# Fitting a nanobody to a YlxR family protein

How do you grip a surface where oily side chains lie among charged ones and exposed backbone? A binder has to cover the hydrocarbon without stranding polar groups away from water. That is the problem posed by our target, a YlxR family protein from Brevibacterium. Every structure and every change in binding here is computed, and none has been confirmed by measurement.

Here is the target: MNVGDGPVRTCIACRQKADRSELTRFVFRPDQHPAVVHDVSATLPGRGAWVHPDEKCLTKARTAAPFARAFRTKITASDLPKPDTEPKENG

And here is our starting nanobody: EVQLVESGGGLVQPGRSLTLSCAASGFTVSDYFTGWYRQAPGKQRELVAAIEGDQLRYADSVKGRFTISRDNAKNSIYLQMNSLRPEDTALYYCAAIDFARLLIYWGQGTQVTVSS

Computed backbone of the complex, before any changes:
């Protein structure tokens, strides 16, 4: 009886396998900006890219190469979510 | 400015319970992936439990023993830890993830030590 474990996926950043419940899903939506979009419910159509929600893996996910491999398509910097140096504050 | 402040850690005996609290400011917890991570000595930080929208996530090692919850009025998240084991010993961090920017905000951490 194999209930409760859900499917295994490979994190695009660290290349390790994990239960999909431990990962976050992104999809490529070329009609959106940014075109790499977080899929909260993991229900959007298309090939998914899965990333651990941790500092190391999210840092690698700020570059195009892991997503380009996962989506098998060209990914440019403008397609990515932009974490960059936006001012958090400053008063 | 985004801040996350953990509290509730301590030294407890195996089998006992603790509740961790995380008060957030600078953002609304219900709008983000928020959760608890832990780092034991010599190990990488790992996700323990998280809430995003109505979805809950738990590491397999804590399922059935730990419960994450959110209080939107207090802009806080909590981790109820029951049936604690020595392997739960770690520095526990509250975190929030802004997936639109791929940024994680971390608290300073609160130590949980489970020992006879």
């Amino acid at each position: 009886m194999n209930v409760g474990d859900g499917p295994v996926r490979t994190c695009i950043a660290c290349r390790q396998k994990a239960d999909r419940s431990e990962l976050t899903r992104f999809v490529f939506r070329p009609d959106q900006h940014p075109a790499v979009v977080h899929d909260v419910s993991a229900t959007l159509p298309g090939r998914g890219a899965w990333v651990h929600p941790d500092e190391k893996c999210l840092t690698k996910a700020r570059t195009a190469a892991p997503f380009a491999r996962a989506f098998r398509t060209k990914i440019t910097a403008s397609d990515l979510p932009k974490p960059d140096t936006e001012p958090k504050e400053n008063g | 400015e985004v801040q996350l402040v953990e509290s509730g850690g301590g030294l407890v005996q195996p089998g006992r319970s603790l509740t961790l609290s995380c008060a957030a400011s600078g953002f609304t917890v219900s709008d983000y992936f928020t959760g608890w991570y832990r780092q034991a000595p010599g190990k990488q930080r790992e996700l323990v439990a998280a809430i995003e929208g109505d979805q809950l996530r738990y590491a397999d090692s804590v399922k059935g023993r730990f419960t994450i919850s959110r209080d939107n009025a207090k802009n806080s998240i909590y981790l109820q830890m029951n049936s604690l084991r020595p392997e739960d010993t770690a520095l526990y961090y509250c975190a929030a993830i802004d997936f639109a920017r791929l940024l994680i905000y971390w608290g300073q951490g609160t130590q949980v030590t489970v020992s006879s």

Residues are numbered sequentially along each chain, not by an antibody scheme. Replacements are always in the binder, and each variant is compared with its parent, the best design so far.

## 1. R57->K and R101->Y

We begin with two arginines. R57, in CDR2, hydrogen-bonds to the backbone of target S21 and L23, while R101, in CDR3, rests against target K82 and P83. After both replacements, predicted binding is reduced.

K57 keeps only the bond to target L23, and Y101 finds no lasting partner. Either loss could be responsible. We keep the starting design.

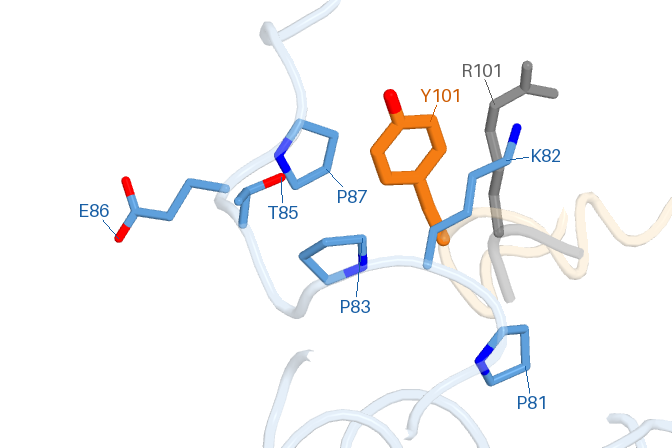
R101->Y near target K82 and P83, with the old side chain gray, the new one orange and target residues blue. Each close-up shows one of several predicted models, with close polar atoms joined by dashes; only those that persist from model to model count as bonds in the text.

## 2. L102->W

L102, in CDR3, lies against target F26, A61, R62 and P81, and its backbone hydrogen-bonds to that arginine. Tryptophan is predicted to make the binder more potent at binding.

The indole keeps those neighbors, adds target L58, F67 and L80, and the hydrogen bond now goes to the backbone of target P81. It probably fills a hydrophobic hollow that leucine only partly occupies. This variant becomes the parent.

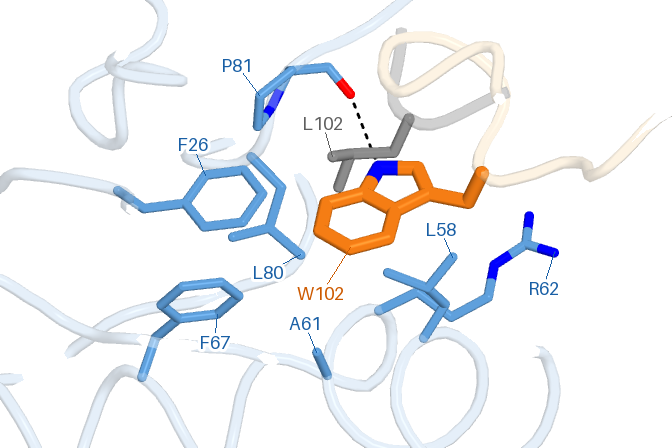
L102->W among target F26, L58, A61, R62, F67, L80 and P81.

## 3. E52->R

E52, in CDR2, hydrogen-bonds to target T24 and H38 and touches V40. With arginine here, modelled association is strongly disfavored relative to the parent.

R52 still touches target V40, but the hydrogen bonds vanish and the binder shifts. A long, positive donor apparently cannot stand in for a carboxylate acceptor.

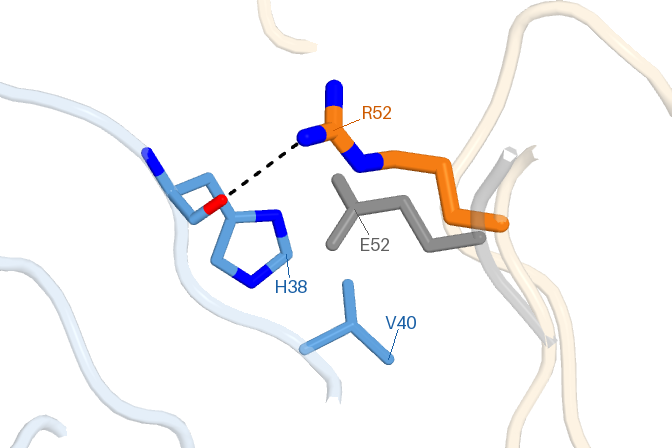
E52->R beside target H38 and V40, with the old binder overlaid on the new pose.

## 4. R57->T

In this parent, R57 leans on target S21 and hydrogen-bonds to the backbone of target L23. We assess threonine, and the variant underperforms the parent in predicted binding.

T57 retains only the contact with target S21. It is probably too short to reach farther.

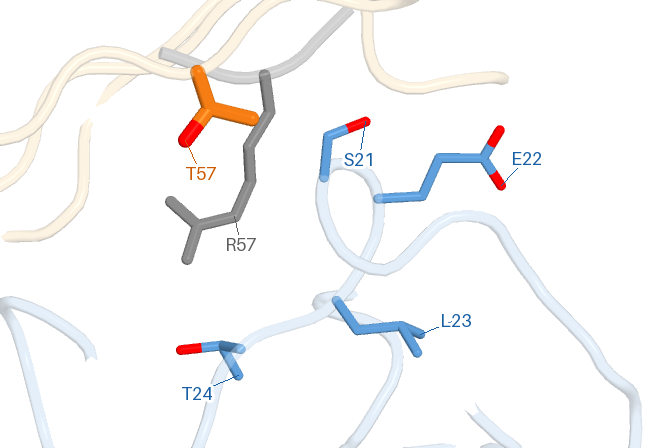
R57->T beside target S21, E22, L23 and T24.

## 5. R57->I

Now the same arginine, with its contacts to target S21 and L23, becomes isoleucine. In the modelled complex, this variant binds far less favorably than the parent.

I57 touches target S21 and E22 but, like threonine, misses L23. Placing a purely hydrocarbon side chain against a glutamate may add to the cost.

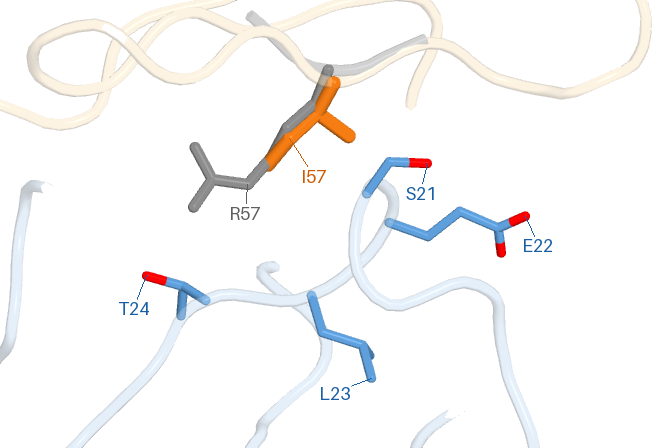
R57->I beside target S21, E22, L23 and T24.

## 6. A100->Y and I104->Y

In CDR3, A100 meets target K82 and P83, and I104 lies along target D54, E55 and L58. With tyrosine at both positions, predicted binding falls sharply.

No reliable arrangement of the complex emerges, so we have no new contacts to read. Crowding is plausible, but we cannot say which ring would cause it.

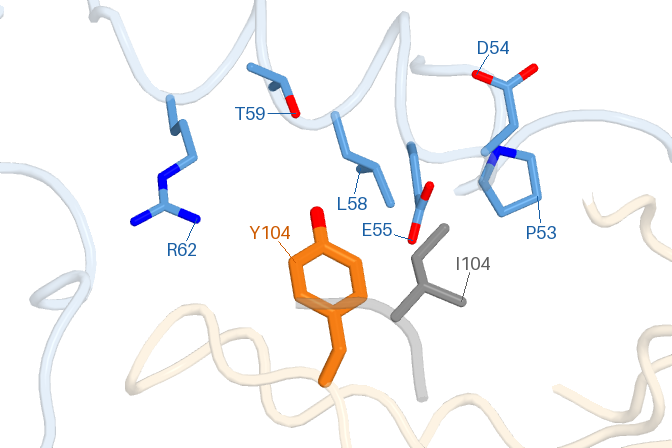
I104->Y near target D54, E55 and L58.

## 7. R57->Y and Y58->N

R57 still engages target S21 and L23, while its neighbor Y58 only grazes target S21 and E22. Together, these replacements are expected to make the binder grip more tightly than the parent.

Y57 spreads across target S21, L23 and T24, and N58 uses its backbone to hydrogen-bond with target S21, including a main-chain pairing. Broader packing and that pairing may outweigh arginine's lost hydrogen bond, though neither replacement can claim the credit alone. We carry both forward.

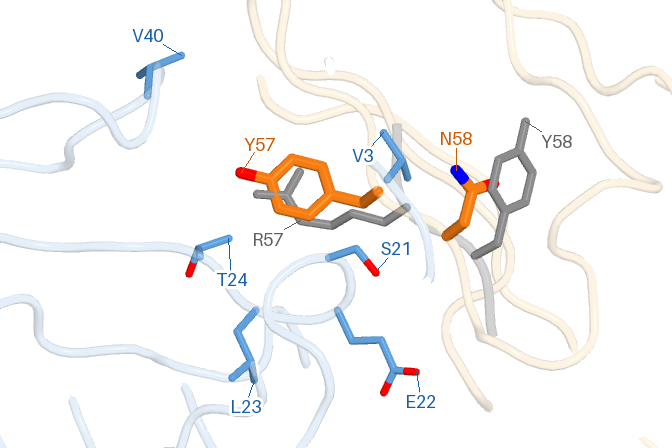
R57->Y and Y58->N along target S21, E22, L23 and T24.

## 8. F99->L

F99, in CDR3, nestles among target T24, F26, H38 and L58. For the leucine variant, computed association is heavily disfavored.

The binder cannot be placed with confidence. Leucine is still hydrophobic, so we might infer that this spot needs the size and flat face of a phenyl ring.

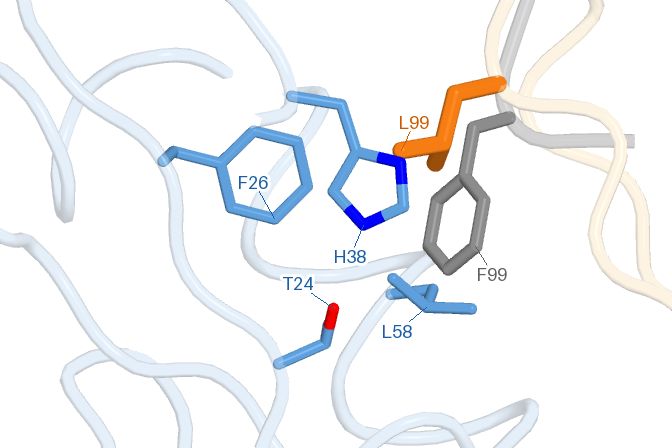
F99->L among target T24, F26, H38 and L58.

## 9. A100->G and Y105->H

A100 sits against target K82 and P83, whereas Y105, also in CDR3, has no persistent contact. With both replaced, the binder is predicted to fall short of the parent.

G100 merely brushes target P81 through P83, and H105 remains unengaged. Removing the methyl group may cost packing and loosen the loop, but histidine could contribute too.

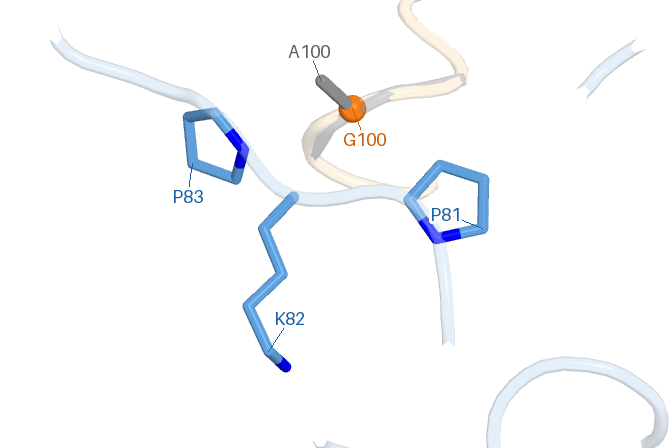
A100->G beside target P81, K82 and P83.

## 10. L103->K

L103, in CDR3, has no stable contact with the target in this parent. In the computed complex, the lysine variant binds about as favorably.

Lysine finds no partner either, which probably explains why the new charge matters so little. The parent keeps its leucine.

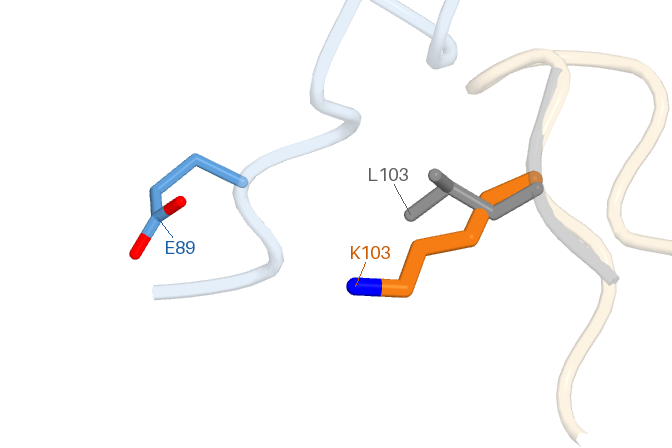
L103->K shown with target E89.

## 11. R101->F

R101 now touches only target P83. After replacement with phenylalanine, predicted binding is weaker.

Yet the ring covers target P83, T85, E86 and P87, and the binder's N-terminus picks up the target's tail. Binder A100 does lose target K82, but the contacts offer no clear explanation. Touching more of the target need not help.

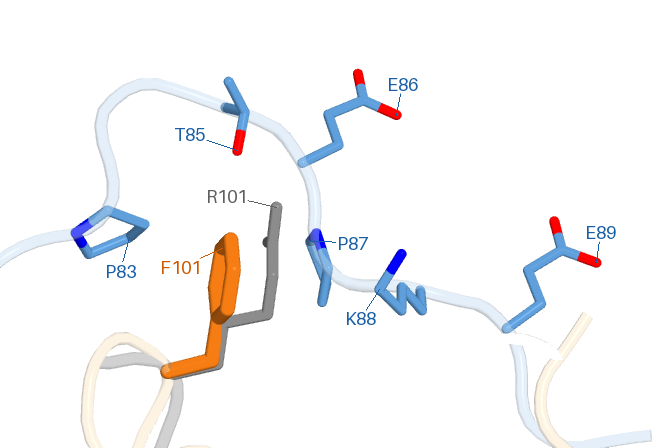
R101->F along target P83, T85, E86 and P87.

## 12. W102->L

W102 occupies the hollow lined by target F26, L58, A61, R62, F67, L80 and P81. Restoring leucine is predicted to leave the binder much less potent at binding.

Leucine reaches only target F26, R62 and P81, and the hydrogen bond to that proline's backbone gives way to one with target R62. Both directions of this exchange suggest that filling the hollow matters.

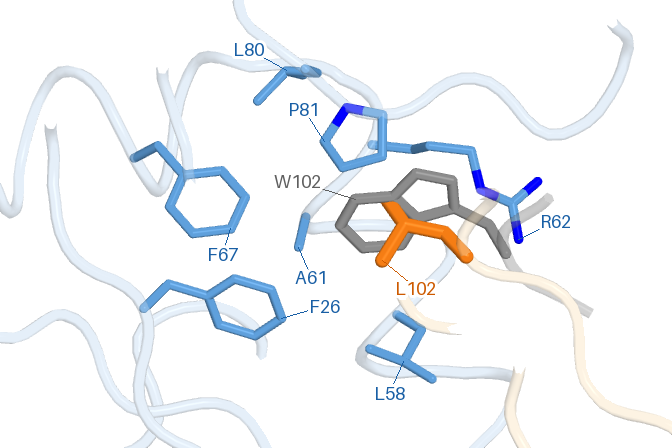
W102->L among target F26, L58, A61, R62, F67, L80 and P81.

## 13. F99->Y

We return to F99, surrounded by target T24, F26, H38 and L58, and add just a hydroxyl. Predicted association is strongly disfavored relative to the parent.

As with leucine, no trustworthy binding geometry appears. Perhaps the site fits phenylalanine so closely that a hydroxyl finds neither room nor a partner.

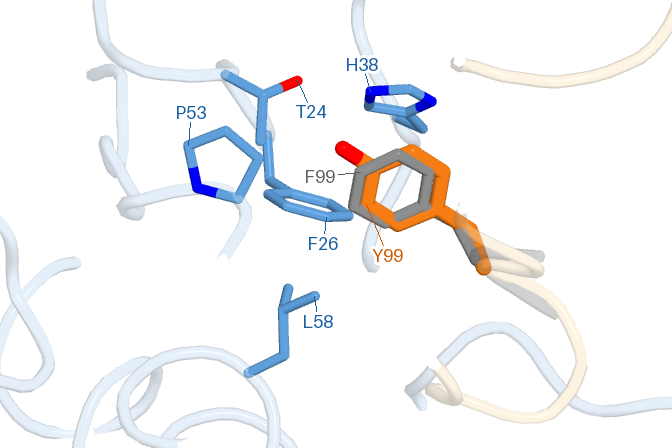
F99->Y among target T24, F26, H38, P53 and L58.

## 14. R101->V

Next, R101, resting on target P83, becomes valine. This variant trails far behind the parent in computed binding.

Valine touches the same proline, so contacts do not explain the drop. Since phenylalanine also loses ground, arginine's charge may suit the target's acidic tail, although no salt bridge is seen.

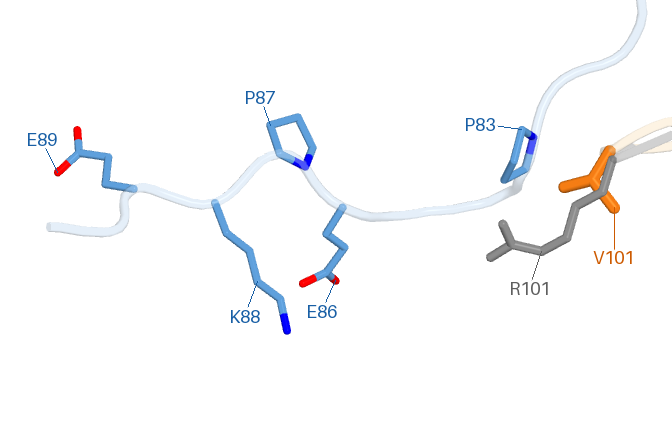
R101->V near target P83, E86 and P87.

## 15. W102->V and I104->F

W102 fills its hollow around target F26 and F67, and I104 lies against target D54, E55 and L58. We shrink the first and enlarge the second. As modelled, the variant binds far less favorably.

Its position on the target is uncertain. Valine probably underfills the hollow, as leucine does, but we cannot separate that from the effect of F104.

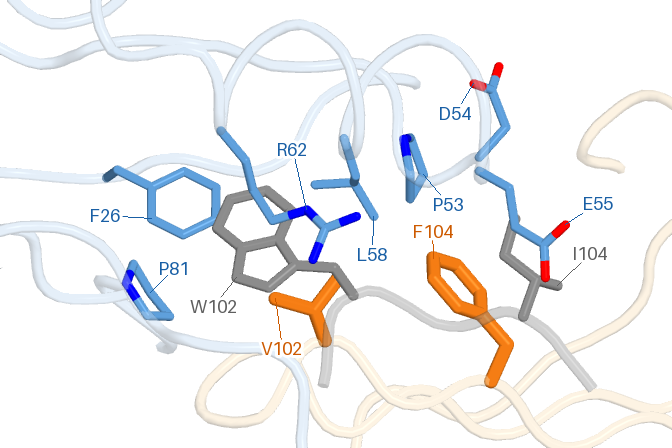
W102->V and I104->F near target F26, D54, E55, L58, R62 and P81.

## 16. Q55->E and Y57->R

Q55, in CDR2, skims target V40, S41 and A42, while Y57 covers target S21, L23 and T24. After these replacements, predicted binding is reduced.

E55 stays peripheral. R57 recovers its bond to the backbone of target L23, but binder N58 loses its main-chain pairing with target S21. Tyrosine may therefore help position its neighbor, though the added glutamate clouds that inference. The parent stands.

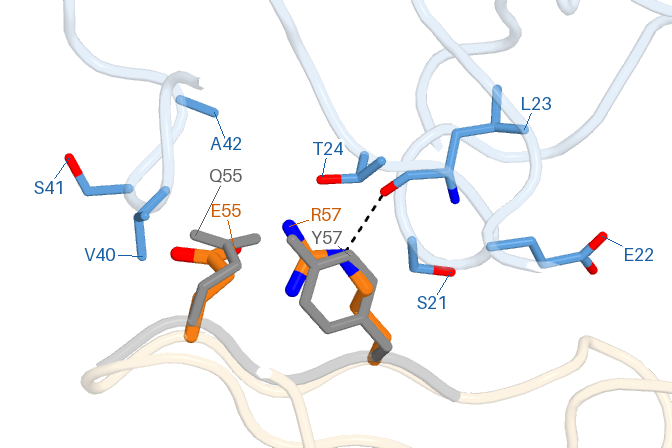
Q55->E and Y57->R near target S21, L23, T24, V40 and S41.

## What this target asks of a binder

The best design is variant 7, carrying R57->Y, Y58->N and L102->W. It is predicted to bind far better than the start, and its interface is modelled with confidence.

Here is its sequence: EVQLVESGGGLVQPGRSLTLSCAASGFTVSDYFTGWYRQAPGKQRELVAAIEGDQLYNADSVKGRFTISRDNAKNSIYLQMNSLRPEDTALYYCAAIDFARWLIYWGQGTQVTVSS

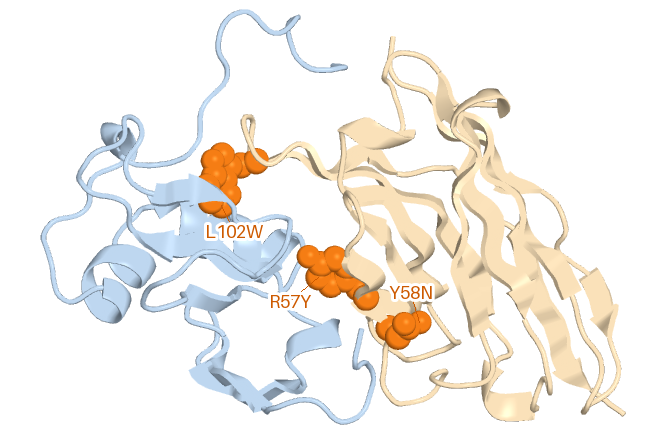
The whole final complex, with the target pale blue, the binder pale orange and the side chains changed from the start as orange spheres.

The predictions favor a closely fitted hydrophobic center in CDR3: tryptophan at binder position 102, reaching target F67 and L80, and phenylalanine at binder position 99, against target F26 and H38. Beside them, the binder does best with arginine at 101. Its A100 and I104 also seem worth keeping, although they are only ever replaced in paired variants.

In CDR2, the predictions favor glutamate at 52, hydrogen-bonding to target H38, and the binder's Y57 and N58 together along target S21 through T24.

On the binder, they argue against arginine at 52, short branched residues at 57, leucine or tyrosine at 99, hydrophobic replacements at 101 and smaller side chains at 102. Position 103, which makes no lasting contact, accepts lysine with little predicted change.